Nanobody mutants against a bacterial MIP18 family-like domain-containing protein

Target: MLSESEVYDALRGVEDPEAGMSIVDLGLVYGVDVTPTRIHVRMTMTSPACPVAPYIVEESVAAIRTAAPGVPDVDVELVWDPPWTPERMSAAARERFGWGGESV

Starting nanobody, numbered sequentially: AVQLQASGGGFVQPGGSLRLSCAASGFTDSILTTGWFRQAPGKEREFVSAIIVASGSSYYADSVKGRFTISRDNSKNTVYLQMNSLRAEDTATYYCAAKSTVSTRVDSQETYNYWGQGTQVTVSS

This is the structural model for those sequences.
Amino acid sequence: MLSESEVYDALRGVEDPEAGMSIVDLGLVYGVDVTPTRIHVRMTMTSPACPVAPYIVEESVAAIRTAAPGVPDVDVELVWDPPWTPERMSAAARERFGWGGESV
Amino acid sequence: AVQLQASGGGFVQPGGSLRLSCAASGFTDSILTTGWFRQAPGKEREFVSAIIVASGSSYYADSVKGRFTISRDNSKNTVYLQMNSLRAEDTATYYCAAKSTVSTRVDSQETYNYWGQGTQVTVSS
Repeated sequence: MLSESEVYDALRGVEDPEAGMSIVDLGLVYGVDVTPTRIHVRMTMTSPACPVAPYIVEESVAAIRTAAPGVPDVDVELVWDPPWTPERMSAAARERFGWGGESV
Repeated sequence: AVQLQASGGGFVQPGGSLRLSCAASGFTDSILTTGWFRQAPGKEREFVSAIIVASGSSYYADSVKGRFTISRDNSKNTVYLQMNSLRAEDTATYYCAAKSTVSTRVDSQETYNYWGQGTQVTVSS
């Protein structure tokens, strides 16, 4: 059974093509639930009408299926509450965007 | 909230065609997957077809593959089910449904958050 941290590791390989960084570093992954038969991921986008959302969601499903081929149920849910804010980004991601240590 | 309106049902002879429509309104940005399910009297509701709305990836139950085609309009707020080569066993109430997930279980009706009212399809000579 894949651990939650191993699911996060798989998701780090998924990048937002517009930002050029990992969806994990952007703070788009809100939660991961793992059981022997199911992996459920809740994620968001930086804006509600993000044109790359279907790409990111489908790539996330593919990455998890590759990491956990024995799990029959993988689903990735797009959620909008709470709204994403820049403060959800990792410190490294904020530095790359020039946020200067602000608690975004 | 999302509201779904299914339409396009009717009476048709075996071998005929119908096109169903599922129009979505409300907060449609939350919809990632739209599906069609059907239920004949006295039977369980069953999966027919689904589409990942933004990408257009399509899925079909084995019983309809090759005869039914799911598609979407340019606004992505309306999903169509083109039903060709209809058979008596296709007679059912057809429901459209939508959800805010992409999943490996596109055919699992319990994962769909929003359901439309049914539209009746009757295939009879």

All structures here are predicted, and every verdict on binding is computed from them rather than measured.

1. Binder I52, in CDR2, only grazes target E58. Can I52→Y be regarded as beneficial for engagement of the target? Yes, a large benefit is predicted, and this mutant becomes the current lead. Y52 rests against E58, while binder F27, V53 and A54 gain contacts with target P48, P54 and E58, respectively. The larger ring probably fills a gap and steadies the loops.

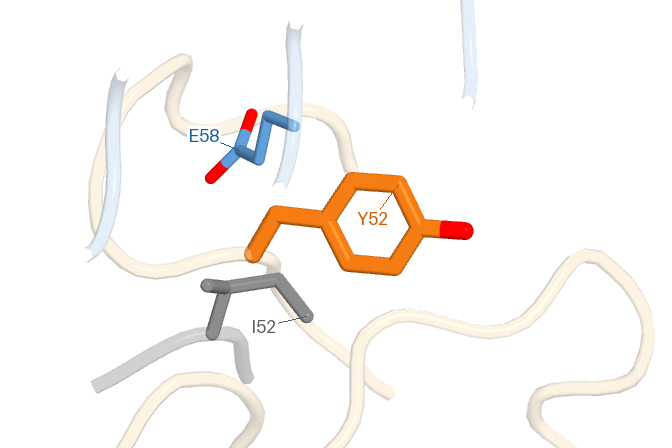
I52→Y beside target E58, with the old side chain gray, the new one orange and the target blue. In every panel, a dashed line is a polar contact in that particular model; the text counts only contacts that most of the models share.

2. Is Y52→N, replacing the ring against target E58, expected to increase affinity? No; a large decrease is expected. Asparagine hardly reaches E58, and binder F27 and V53 lose their packing, suggesting that a short polar group cannot stand in for the ring.

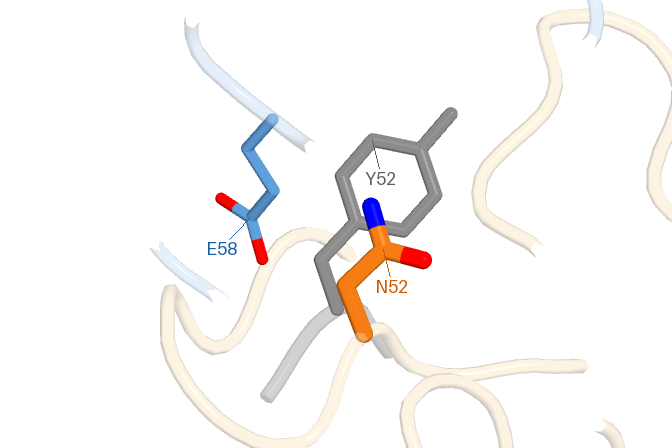
Y52→N beside target E58.

3. In CDR2, Y52 meets target E58, and A54 meets target P54, Y55 and E58. Is the Y52→G, A54→G mutant predicted to be the better binder? No, it is predicted worse. G52 makes no lasting contact, while the G54 backbone hydrogen-bonds to Y55 and E58. Losing the ring is a plausible cost, though the pair does not isolate it.

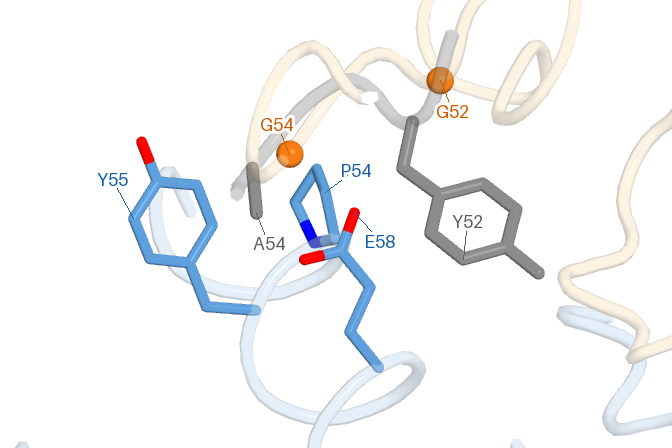
A54→G and Y52→G with target P54, Y55 and E58.

4. S103, in CDR3, lies against target strand residue D75. Can S103→F be regarded as beneficial? No, it is predicted to be strongly detrimental. The nanobody docks differently, with F103 among target D16, A19, L26, T46, W84, M89 and F97. A bulky hydrophobic ring may fit poorly beside the acidic D75.

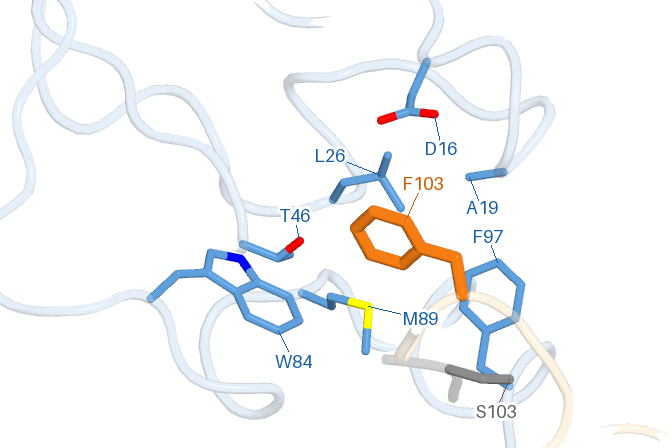
S103→F, with the two binders overlaid, near target D16, L26, W84 and F97.

5. Binder Y52 contacts target E58, and T101 in CDR3 contacts target D75 and E77. Are Y52→G and T101→S together expected to increase affinity? No; little change is expected, and the current lead stays. The ring's contact disappears, as does the salt bridge from binder R105 to target D73. S101 gains a hydrogen bond to D75, which may offset those losses.

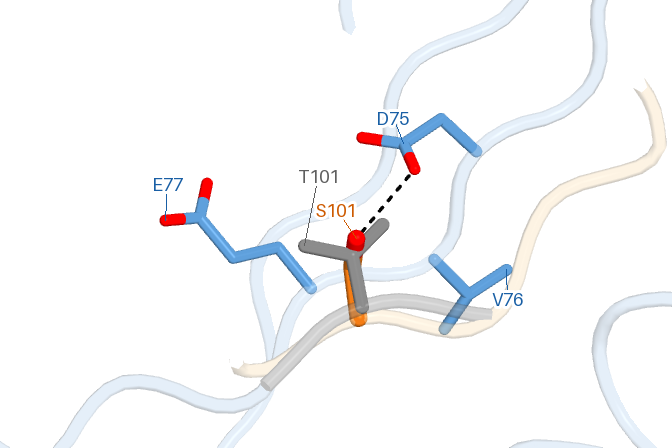
T101→S with target D75, V76 and E77.

6. L32, in CDR1, sits against target P54, V57 and L78. Is the L32→D mutant predicted to be the better binder? No, it is predicted far worse, and the nanobody cannot be placed reliably. Burying a carboxylate in this hydrophobic patch probably strips away its water without supplying a polar partner.

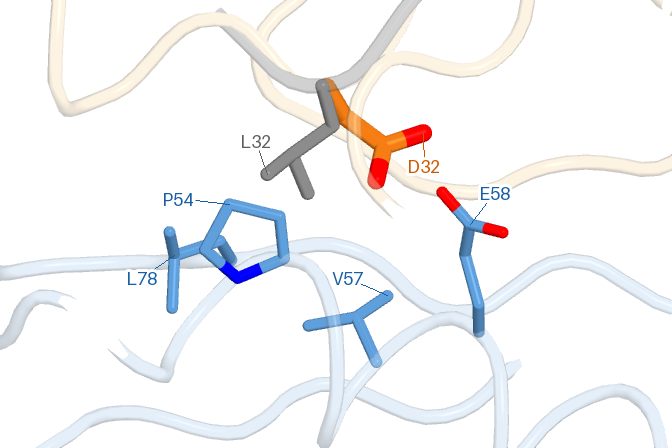
L32→D, overlaid on the current lead's pose, with target P54, V57, E58 and L78.

7. D29, in CDR1, skims target P48, A49 and L78. Can D29→M be regarded as beneficial? No, it is predicted to be inconsequential and is not kept. Methionine also brushes target C50 and W80, but these contacts seem too light to matter. Elsewhere, binder R105 approaches the similarly charged target R38.

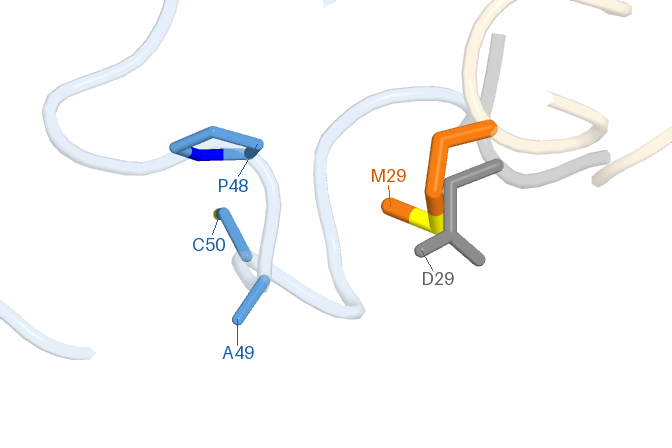
D29→M with target P48, A49 and C50.

8. Binder A54 touches target P54, Y55 and E58; in CDR3, S100 shares a backbone hydrogen bond with target L78, and V106 has no regular partner. Are A54→G, S100→L and V106→T expected to increase affinity? No; a decrease is expected. G54 bonds to Y55 and E58, and T106 stays free, but L100 loses the L78 bond and binder T101 leaves target D75. Disturbed strand pairing is a likely cause, though no mutation is isolated.

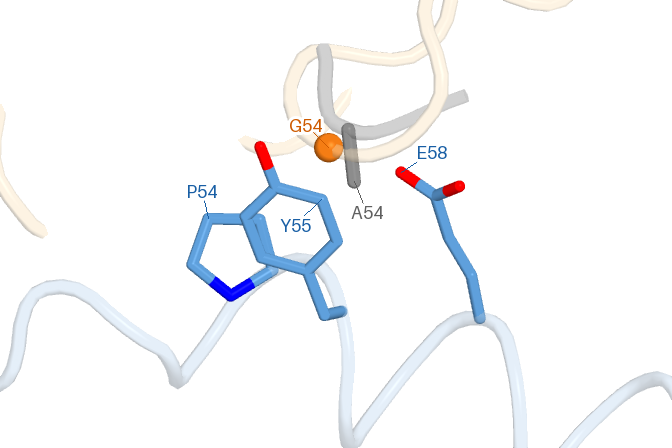
A54→G with target P54, Y55 and E58.

9. Binder L32 covers target P54, V57 and L78. Is the L32→M mutant predicted to bind better? No, it is predicted worse. Methionine keeps those partners and adds target A53, so the contacts do not explain the result. Its more flexible chain may cost more to immobilize.

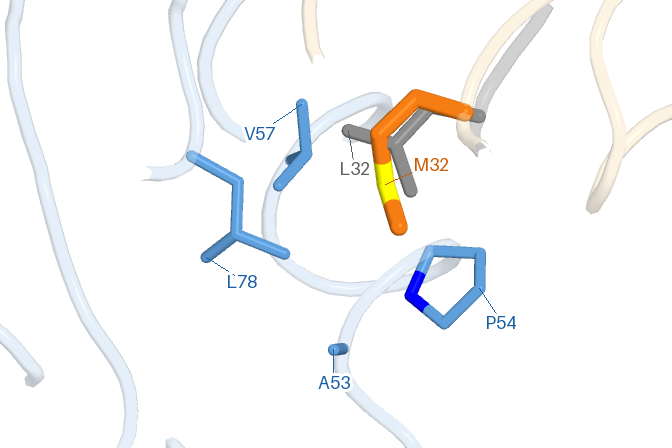
L32→M with target A53, P54, V57 and L78.

10. Binder Y52 meets target E58, binder S100 pairs with target L78, and binder T101 touches target D75 and E77. Can Y52→F, S100→G and T101→V be regarded as beneficial? No, together they are predicted to be highly detrimental. The E58, L78 and E77 contacts survive, but V101 misses D75, binder F27 leaves target P48 and W80, and binder R105 nears target R38. Each mutation removes a hydroxyl, and any of these could matter.

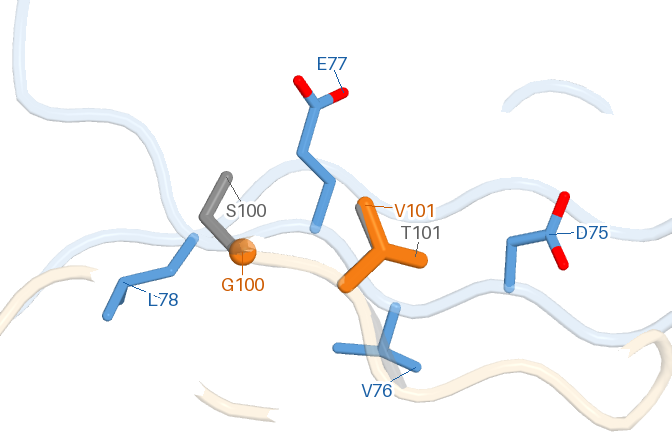
T101→V and S100→G with target D75, V76, E77 and L78.

11. Binder S100 bonds backbone to backbone with target L78. Is S100→E expected to increase affinity? No; a decrease is expected. E100 only grazes target E77 and L78, and binder F27 and T101 lose contacts. Repulsion from E77 may contribute, but the bond also vanishes in the leucine-containing mutant, pointing to size.

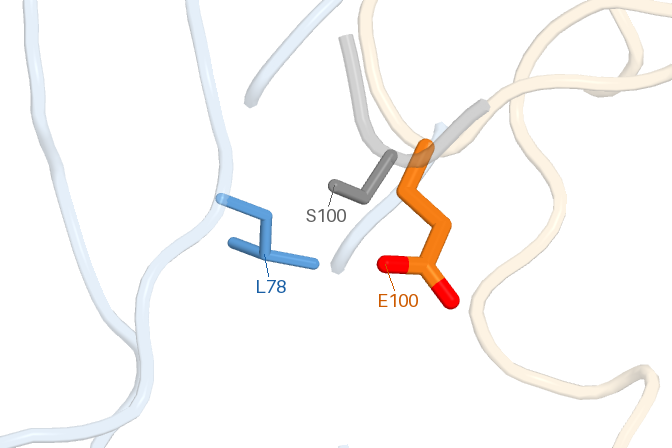
S100→E beside target L78.

12. F27, in CDR1, rests on target P48 and W80, and binder T101 on target D75 and E77. Is the F27→W, T101→P mutant predicted to be the better binder? No, it is predicted much worse, with no dependable docking arrangement. Proline may distort the paired strand, or tryptophan may crowd its site.

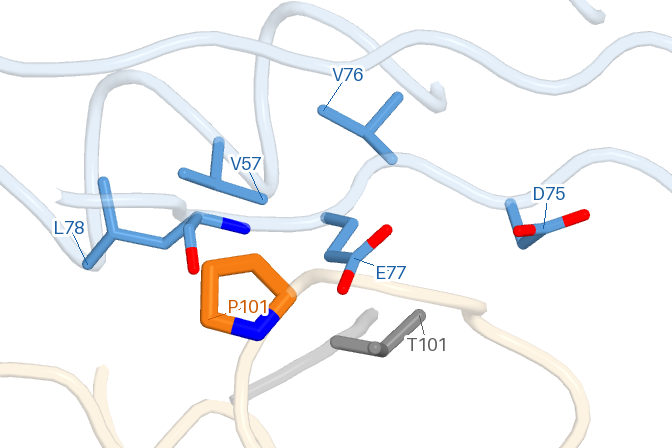
T101→P, overlaid on the current lead's pose, with target V57 and D75 through L78.

13. Binder D29 lightly touches target P48, A49 and L78, while N113 in CDR3 has no stable target contact. Can D29→Y and N113→D be regarded as beneficial? Yes, a benefit is predicted, and both enter the current lead. Y29 settles against A49, while D113 remains unengaged. The ring's packing may help, although an indirect effect of D113 is possible.

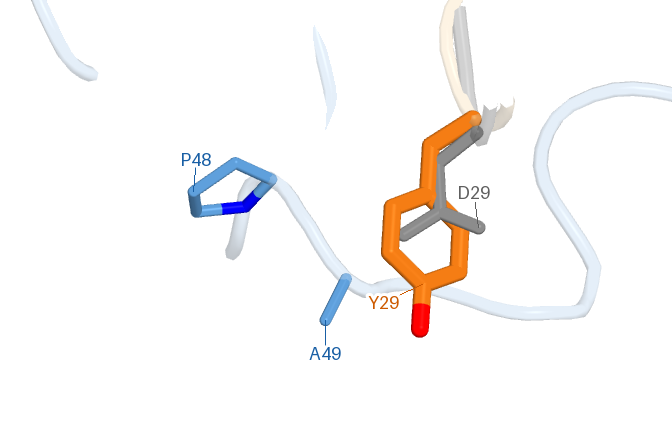
D29→Y with target P48 and A49.

14. Binder A54 lies against target helix residues P54, Y55 and E58, its backbone bonding to E58. Is A54→G alone expected to increase affinity? Yes, an increase is expected, and it joins the current lead. The G54 backbone bonds to both Y55 and E58, perhaps because losing the methyl allows a closer approach. The losses in mutants 3 and 8 therefore probably come from their other mutations.

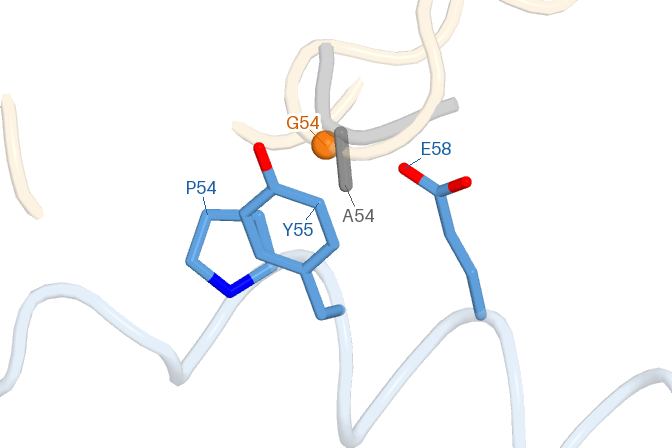
A54→G beside target P54, Y55 and E58.

15. Binder Y52 leans on target E58, while S108 in CDR3 has no consistent partner. Is the Y52→G, S108→L mutant predicted to bind better? No, it is predicted far worse. Neither new residue holds the target, and binder S30, G54 and R105 lose contacts with target W80, Y55 and D73, respectively. The missing ring is again the likelier cause.

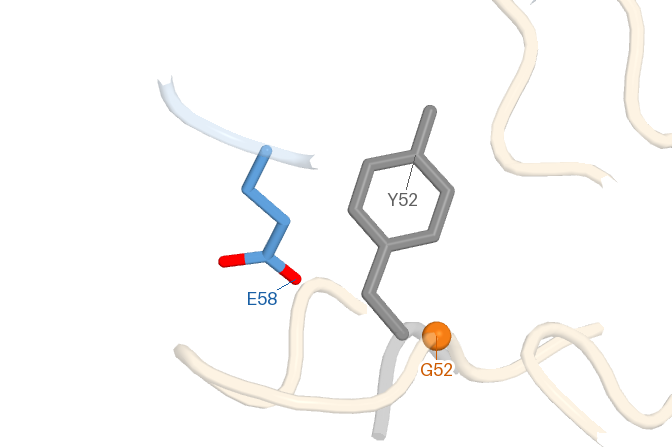
Y52→G beside target E58.

16. Binder Y29 now contacts target P48 and A49, and R105 in CDR3 forms a salt bridge with target D73. Can Y29→R and R105→K be regarded as beneficial? No, they are predicted to be inconsequential, and neither is kept. R29 still touches A49 and K105 still touches D73. The salt bridge and the bond from binder S30 to target W80 disappear, so neither seems essential.

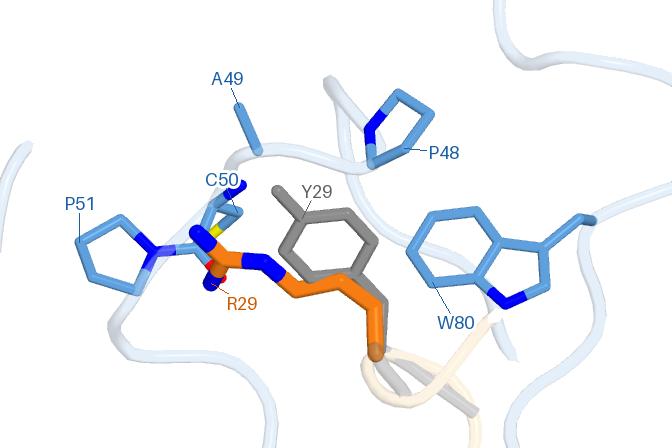
Y29→R with target P48, A49, C50, P51 and W80.

17. Binder G54 bonds to target Y55 and E58, and binder R105 pairs with target D73. Are G54→N and R105→K expected to increase affinity? No; a decrease is expected. N54 lies against the helix but loses the Y55 bond, and K105 lacks the salt bridge. Since the previous mutant tolerates lysine, asparagine is the likelier problem, perhaps holding the backbone away as alanine seems to.

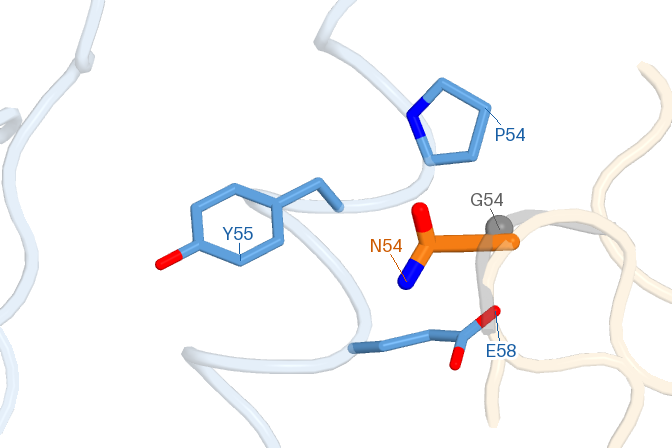
G54→N with target P54, Y55 and E58.

18. Binder Y29 touches target P48 and A49, binder T101 touches target D75 and E77, and binder S108 is unengaged. Is the Y29→S, T101→S, S108→L mutant predicted to be the better binder? Yes, it is predicted better and becomes the current lead. S101 hydrogen-bonds to D75, while S29 and L108 merely brush target P48 and D73, respectively. The binder's S30 hydrogen bond and R105 salt bridge are lost. The D75 bond is a plausible explanation, consistent with mutant 5, but it is never tested alone.

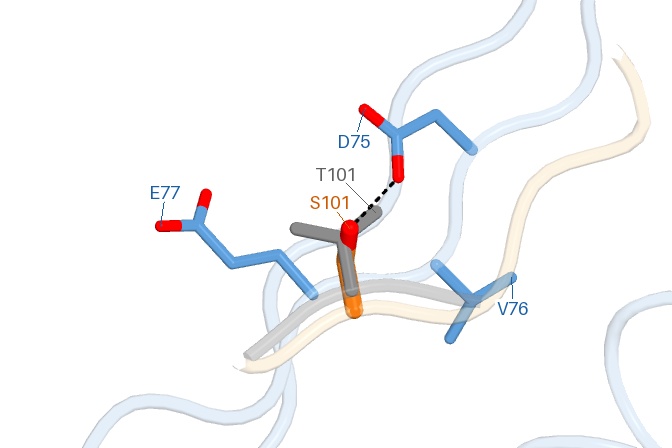
T101→S beside target D75, V76 and E77.

Mutant 18 is the best overall, predicted to bind far better than the starting nanobody. It carries D29→S, I52→Y, A54→G, T101→S, S108→L and N113→D.

Final sequence: AVQLQASGGGFVQPGGSLRLSCAASGFTSSILTTGWFRQAPGKEREFVSAIYVGSGSSYYADSVKGRFTISRDNSKNTVYLQMNSLRAEDTATYYCAAKSSVSTRVDLQETYDYWGQGTQVTVSS

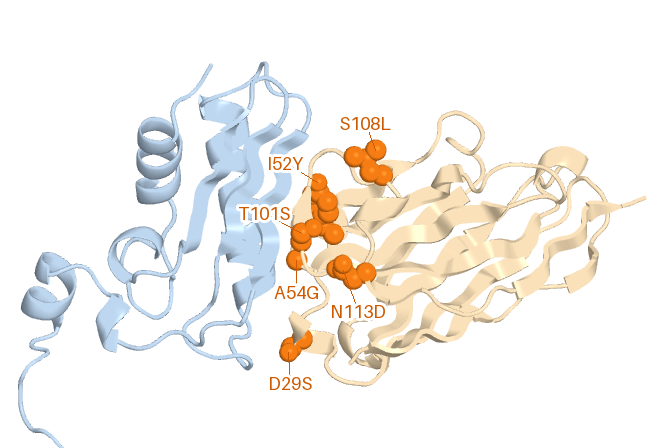
The final complex, with the target pale blue, the binder pale orange and side chains that differ from the start as orange spheres.

Against this target, the predictions favor a CDR3 that pairs with the exposed strand: binder S100, V102 and T104 bond through their backbones to target L78, V76 and V74. V102 also nestles against target V57, E58 and V61, though neither it nor T104 is varied. Small polar residues suit binder positions 100, 101 and 103, with S101 bonding to target D75.

At the target helix, they favor tyrosine at binder position 52 against target E58, glycine at 54 for a close backbone approach, and leucine at 32 on the hydrophobic patch, with binder F27 resting on target W80. Binder position 29 accepts varied side chains, and the R105 salt bridge appears dispensable. The predictions disfavor aspartate or methionine at 32, smaller residues at 52, and bulk at 54, 100 or 103; proline at 101 is also suspect.